# Shaping a helical minibinder against a YdeI/OmpD-associated protein

The target was a YdeI/OmpD-associated family protein from a Flavobacteriales bacterium, possibly a single domain of it.

Target sequence: MKKQAPAIPTDREVVGFDTAQALDAWLDKYGTVSPGIYISIAKKGSAIPSVTYAEAVEVALCHGWIDGVKRSNDDKTFLQRFTPRSPRSIWSEINRKKVQQLIKAKLMRPAGLAAVKVAKSNGQWDKAYAPASTIQVPPDLAVALKKNTKAKGFFDTLTGTKRYAFLHRLQTAKRDETRAKRLALFIAMMERGEAFHQ

Its site spanned the strand around V69, the loop containing R88 and I90, and a helical region from T161 to R182, with H197 nearby. The binder had 76 residues in three helices.

Starting binder: DEEFIREAVEEFIEELLDQLEDVSLEDAEINIAEELFKFLNDFLIDYLDDEEFDRLYDELFDIIYDRYVERRRRRR

A model of the two together, with the target as the first chain:
Amino acid sequence: MKKQAPAIPTDREVVGFDTAQALDAWLDKYGTVSPGIYISIAKKGSAIPSVTYAEAVEVALCHGWIDGVKRSNDDKTFLQRFTPRSPRSIWSEINRKKVQQLIKAKLMRPAGLAAVKVAKSNGQWDKAYAPASTIQVPPDLAVALKKNTKAKGFFDTLTGTKRYAFLHRLQTAKRDETRAKRLALFIAMMERGEAFHQ
Amino acid sequence: DEEFIREAVEEFIEELLDQLEDVSLEDAEINIAEELFKFLNDFLIDYLDDEEFDRLYDELFDIIYDRYVERRRRRR
């Protein structure tokens, strides 16, 4: 009678793949119908035949899939979640760059190209989020800092995780209202010489 | 559905804290931020509206960070 709420990935199917080609074939057959799997991947130094994590991510991107959480398994393997990419997810800059390279190399499958097309049409491609190593000051924060010399002076002293904490929290806000509230809060904090997790 | 989300969140937190066992305080903070965002953005995204997403990120970051610091104190 009643349908359950949309499944959080409760499918705990664990599948091993000896090679990238085996994973590619599986995704070709099941990639449009599976809600996701855990891939069993051999740890470095293990003698078990296995697709590597890097290979799995690359093949998954070709099929419009994305890696998720990692789980412990045993002394020779770990489990890595892989799912179809949601149209609502924001792309990482790292994965956007990988996909651009895969397109140039003509390795993208039709499902992967469709995922890119969706992301471009809904803005998620252009919004790609930066890792800590490359994250930069966004225009709205730059403008706010320019208007507040005390906050700017404090911000310019920040390095490492303290700088990242401010930038990442702006980068991750889903709502414009949330982003504006965080920005105002951060300027006030920086005026007081406060950072996260002091 | 709330119970299911809660269970997924708790499992994620415990796995992440285990992975951070040997990670420095500075690197752990970056790791927590990145892995939490990835969890919400890629794993739970279809079960959260944007307000819930933003609220959960802030709440869970603080919870995970506090538990990491507590575990670190107990080891030292």
């Amino acid at each position: 009678m009643k349908k359950q709420a949309p499944a959080i990935p409760t499918d705990r199917e664990v599948v091993g793949f000896d090679t990238a080609q085996a994973l590619d074939a599986w995704l070709d057959k099941y990639g449009t119908v599976s809600p996701g799997i855990y891939i069993s991947i051999a740890k470095k130094g293990s003698a078990i035949p296995s697709v590597t994590y890097a290979e799995a991510v690359e093949v998954a991107l070709c099929h419009g899939w994305i890696d998720g959480v990692k789980r412990s398994n045993d002394d020779k393997t770990f489990l890595q979640r892989f799912t179809p990419r949601s149209p609502r997810s924001i792309w990482s800059e790292i994965n956007r760059k990988k996909v651009q390279q895969l397109i140039k190399a003509k390795l993208m499958r039709p499902a992967g190209l469709a995922a890119v097309k969706v992301a471009k049409s809904n803005g998620q491609w252009d919004k790609a989020y930066a890792p800590a190593s490359t994250i930069q000051v966004p225009p709205d924060l730059a403008v706010a800092l320019k208007k507040n010399t005390k906050a700017k002076g404090f911000f310019d002293t920040l390095t490492g995780t303290k700088r990242y904490a401010f930038l990442h929290r702006l980068q991750t806000a889903k709502r414009d209202e949330t982003r504006a509230k965080r920005l105002a809060l951060f300027i006030a904090m920086m005026e007081r010489g406060e950072a996260f997790h002091q | 559905d709330e119970e299911f989300i809660r269970e997924a969140v708790e499992e994620f937190i415990e796995e992440l804290l285990d992975q951070l066992e040997d990670v420095s305080l500075e690197d752990a903070e970056i790791n927590i931020a990145e892995e939490l965002f990835k969890f919400l953005n890629d794993f739970l995204i279809d079960y959260l509206d944007d307000e819930e997403f933003d609220r959960l990120y802030d709440e869970l970051f603080d919870i995970i960070y506090d538990r990491y610091v507590e575990r670190r104190r107990r080891r030292r």

All structures and binding outcomes here were computed, with no affinity measurements behind them. Each mutant was built on the running best and compared with it. Mutations are always in the binder, and the residues they touch belong to the target.

## The strand and the R88 loop

The first mutant changed E to S at position 11, F to W at 39 and D to A at 42. E11 had formed salt bridges with R12 and R71, F39 lay against V69, and D42 grazed the strand. Predicted affinity held about level, and the starting design stayed. S11 gave up the bridges, W39 still met V69 and A42 remained peripheral, suggesting that those bridges were dispensable or their loss was offset.

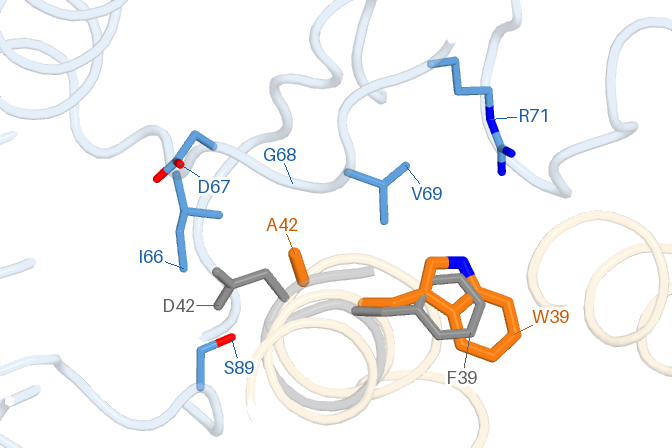
D to A at 42 and F to W at 39 near target I66–V69, with old side chains gray, new ones orange and target residues blue. Each close-up shows one of several predicted models, with close polar atoms joined by dashes; the text goes by what most predictions agree on, which may be fewer bonds.

Next came F to R at position 12, D to T at 50 and Y to W at 65. F12 had touched V69, D50 paired with R88, and Y65 rested on H197. This mutant ranked far lower. Neutral T50 lost the salt bridge, while the new arginine put charge against nonpolar V69; either could have been costly.

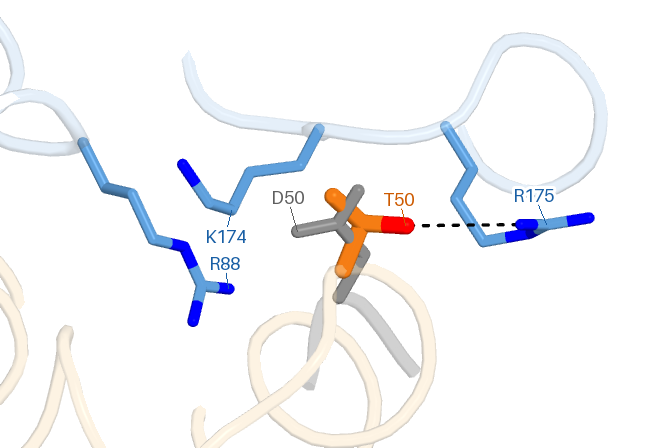
D to T at 50, with target R88, K174 and R175.

Y to W at position 65, beside H197, was then combined with L to I at 48, whose backbone hydrogen-bonded to R88. Predicted affinity rose, making this the running best. Both contacts persisted, and the binder's D42 now reached I66. The larger ring or the branched loop residue may have improved the fit, but the contacts did not settle which.

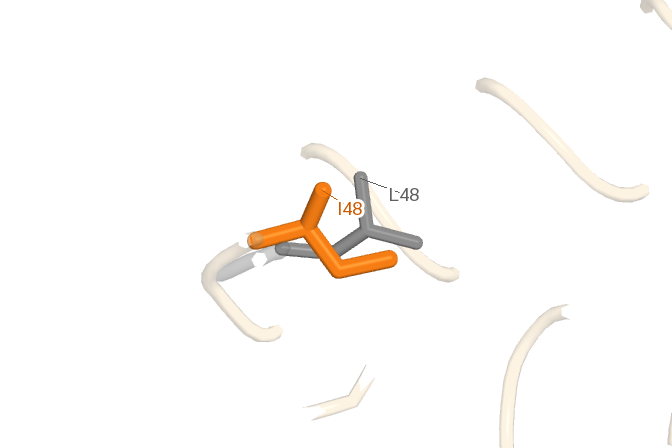
L to I at 48, with no target residue close enough to draw.

The following mutant carried E to D at position 34, D to Q at 42 and I to M at 48. E34 had brushed Y164, D42 met I66, and I48 made the backbone bond to R88. The trio was predicted to weaken binding sharply. Yet D34 hydrogen-bonded to Y164, Q42 to T83 and the strand backbone, and M48 kept its bond. Contacts lost elsewhere, including binder Y57 with H168, may have outweighed these gains.

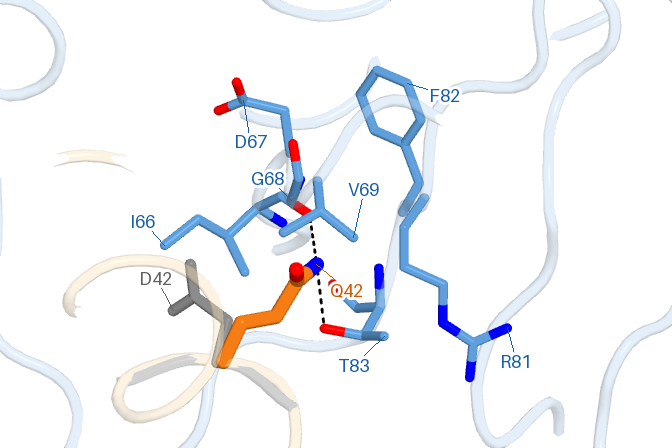
D to Q at 42, with target I66–V69 and R81–T83.

## The middle helix and its neighbors

F to I at position 37 came with I to G at 45. F37 had nestled among I90, Y129 and T172, and I45 leaned on R88. Predicted affinity fell steeply. I37 kept the same neighbors with less bulk, while G45 retained only the backbone bond. Poorer packing and glycine's tendency to loosen helices were plausible causes.

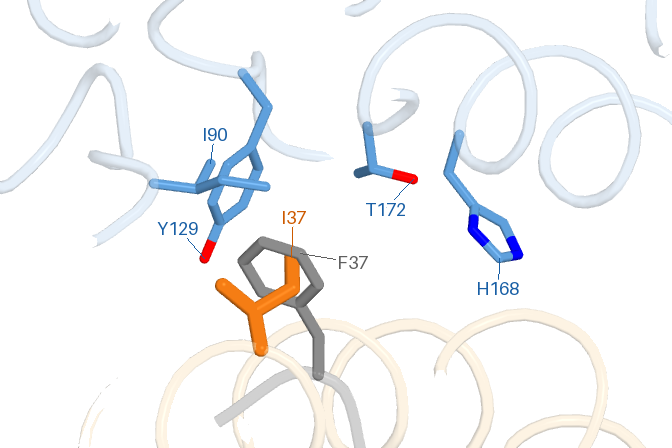
F to I at 37, with target I90, Y129, H168 and T172.

Another mutant changed F to L at position 39, N to K at 41 and E to V at 51. F39 had contacted V69, N41 hydrogen-bonded to the I90 backbone, and E51 skimmed R175. It ranked much lower, and its placement was too uncertain to read contacts. Replacing a short amide with a long cation beside a basic loop was one possible cause.

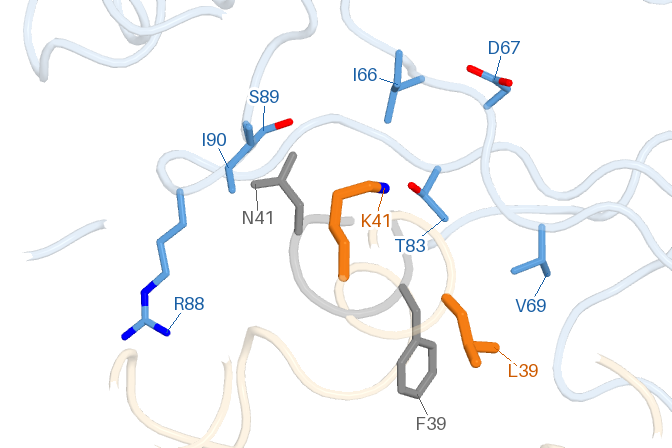
N to K at 41 and F to L at 39, near target V69, S89 and I90.

E to Y at position 29 was paired with N to I at 41. E29 had touched T161 and hydrogen-bonded to H197; N41 held the I90 backbone. The ranking dropped. Although Y29 added contact with Y164 and A165, I41 lost the hydrogen bond, which a hydrocarbon side chain cannot make. That loss may have mattered more.

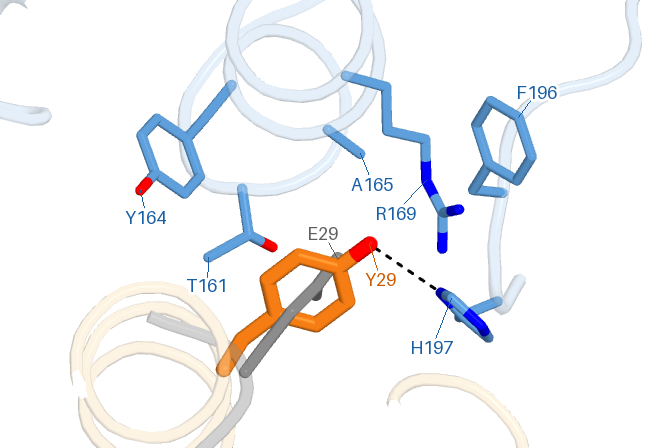
E to Y at 29, with target T161, Y164, A165 and H197.

Then came E to A at position 29, D to P at 46 and E to L at 51, replacing a partner of H197, a hydrogen bond to S86 and a faint contact with R175. Binding was predicted to weaken greatly, and no reliable arrangement emerged. Proline, which lacks a backbone amide hydrogen, may have distorted the helix.

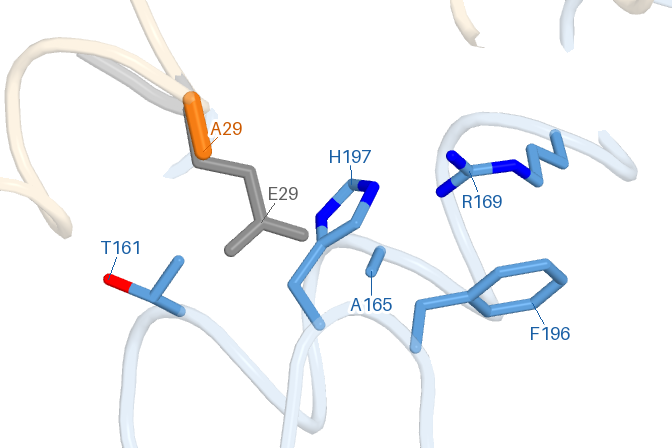
E to A at 29, overlaid on the earlier pose near target T161 and H197.

Q to N at position 19 accompanied D to A at 46. Q19 had hydrogen-bonded to the K70 backbone, and D46 to S86. Predicted affinity fell. The shorter N19 hardly reached K70 and A46 found no lasting partner, so the lost polar contacts probably contributed.

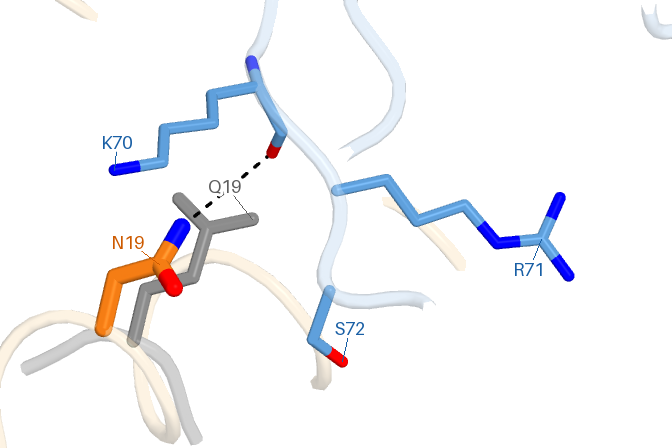
Q to N at 19, with target K70, R71 and S72.

## The H197 patch and the basic rim

The next mutant changed E to D at position 29, beside T161 and H197, and E to Q at 35, which grazed V69 and K70. It ranked higher and became the running best. D29 formed a salt bridge with R169, and the binder's D46 gained one with K3, while Q35 stayed marginal. The new charge pairs were a plausible explanation.

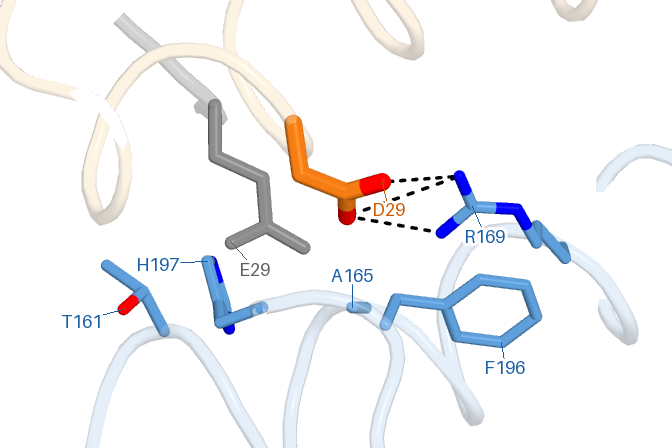
E to D at 29, with target T161, R169 and H197.

E to K at position 11, E to L at 34 and F to K at 53 followed. E11 had paired with R12 and R71, E34 brushed Y164 and H168, and F53 lay along K174. Predicted affinity plunged, leaving no trustworthy model of the complex. Both lysines were introduced where the target was positive, so repulsion was a likely contributor.

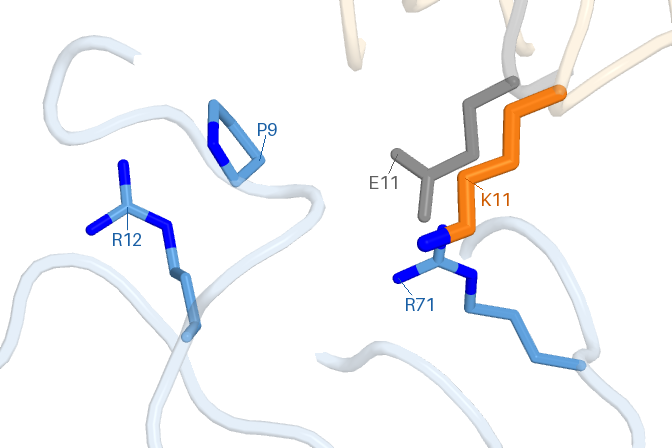
E to K at 11, with target P9, R12 and R71.

D to V at position 29 was tested with F to E at 43 and F to V at 53. D29 had paired with R169, F43 only skirted Y38 and R81, and F53 touched K174. These mutations were predicted to strengthen binding, and all were carried forward. V29 traded its salt bridge for packing against T161, keeping H197, and V53 still met K174. E43 touched G68 and R81, hydrogen-bonded to the V69 backbone and paired with R71. An acid plausibly suited this basic patch, though its effect was not isolated.

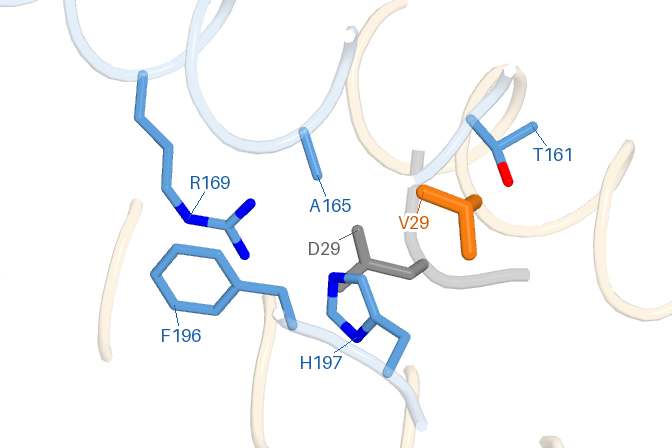
D to V at 29, with target T161, R169 and H197.

## The strand's edge

D to I at position 42, beside I66, came with E to D at 43, the partner of V69 and R71. The mutant ranked far lower and could not be placed reliably. Aspartate may have been too short to replace glutamate, or isoleucine may have fitted poorly.

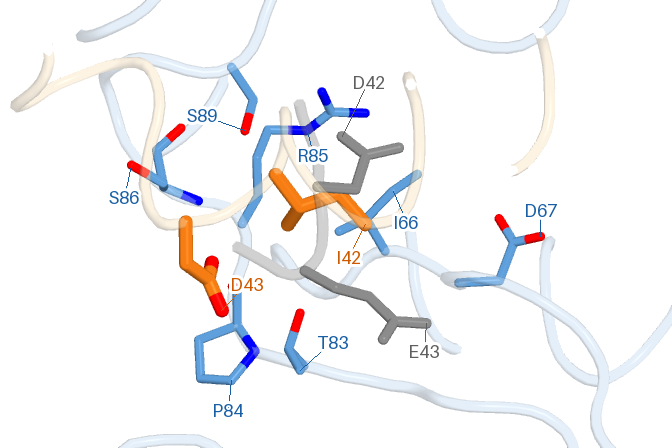
E to D at 43 and D to I at 42, overlaid on the earlier pose near target I66, D67 and T83.

E to S at position 43 was joined by E to K at 51, again replacing R71's partner, along with a contact to R175. Predicted affinity fell substantially. Neither new residue held a consistent contact, probably because serine lacked reach and charge while lysine faced an arginine.

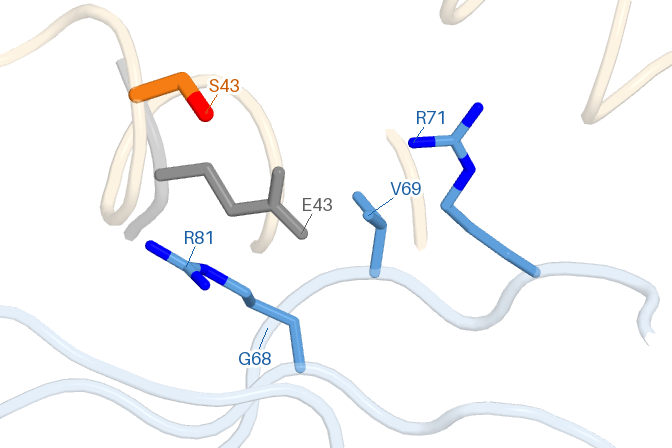
E to S at 43, with target G68, V69, R71 and R81.

## The target's helical face

V to E at position 29, I to L at 48 and V to F at 53 restored starting residues. V29 had touched T161 and H197, I48 bonded to R88, and V53 met K174. The ranking fell a long way. E29 lost T161, while L48 and F53 kept their partners, so contacts explained little. Since the binder's E43 remained, that acid was apparently not sufficient by itself.

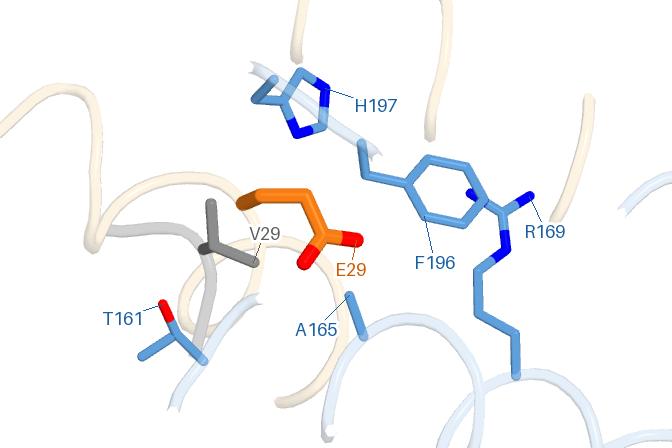
V to E at 29, with target T161, R169 and H197.

A to R at position 33 came with D to I at 49 and W to H at 65. A33 had sat against Y164 and H168, D49 grazed R88, and W65 rested on H197. This was predicted to weaken binding. R33 brought positive charge close to R169, I49 stayed peripheral, and H65 shifted to Q198, while the binder's F61 also lost H197. Repulsion and lost aromatic packing could both have contributed.

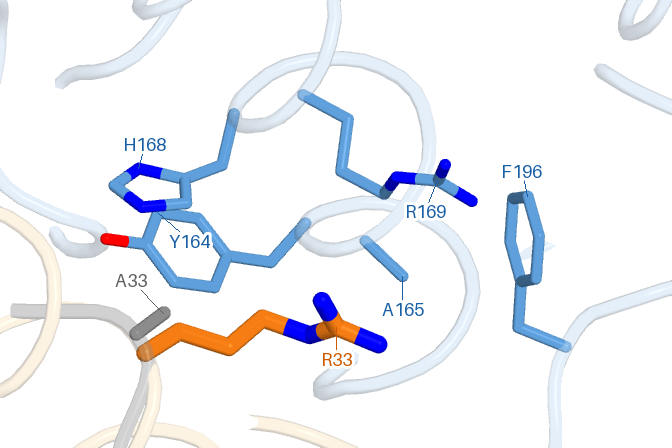
A to R at 33, with target Y164, H168 and R169.

## What the target favors

The best design overall ranked far higher than the start and had a confidently predicted interface. It carried E to V at position 29, E to Q at 35, F to E at 43, L to I at 48, F to V at 53 and Y to W at 65.

Final binder: DEEFIREAVEEFIEELLDQLEDVSLEDAVINIAEQLFKFLNDELIDYIDDEEVDRLYDELFDIIWDRYVERRRRRR

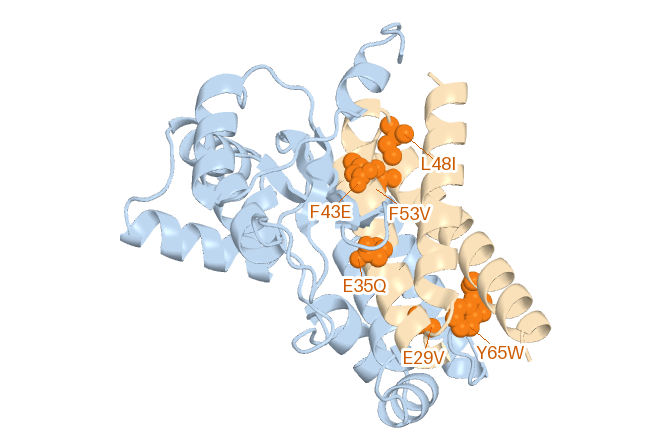
The final complex, with the target pale blue, the binder pale orange and side chains that differ from the start as orange spheres.

Because mutations came in groups, preferences at single positions are inferences. The predictions favor acids facing the target's basic residues: binder E43 by R71, D50 by R88 and K174, and D58 by R182. They favor polar side chains able to reach their partners: binder Q19 and N41 to the K70 and I90 backbones, D46 to S86 and D54 to T178.

For packing, they favor binder aromatics at 12 against V69, at 37 among I90, Y129 and T172, and at 61 and 65 beside H197. Compact residues fit at 29, 33 and 53, and isoleucines at 45 and 48 by the R88 loop. They disfavor added positive charge near the target's arginines and lysines, shortening the binder's E43, and glycine or proline at the end of its middle helix.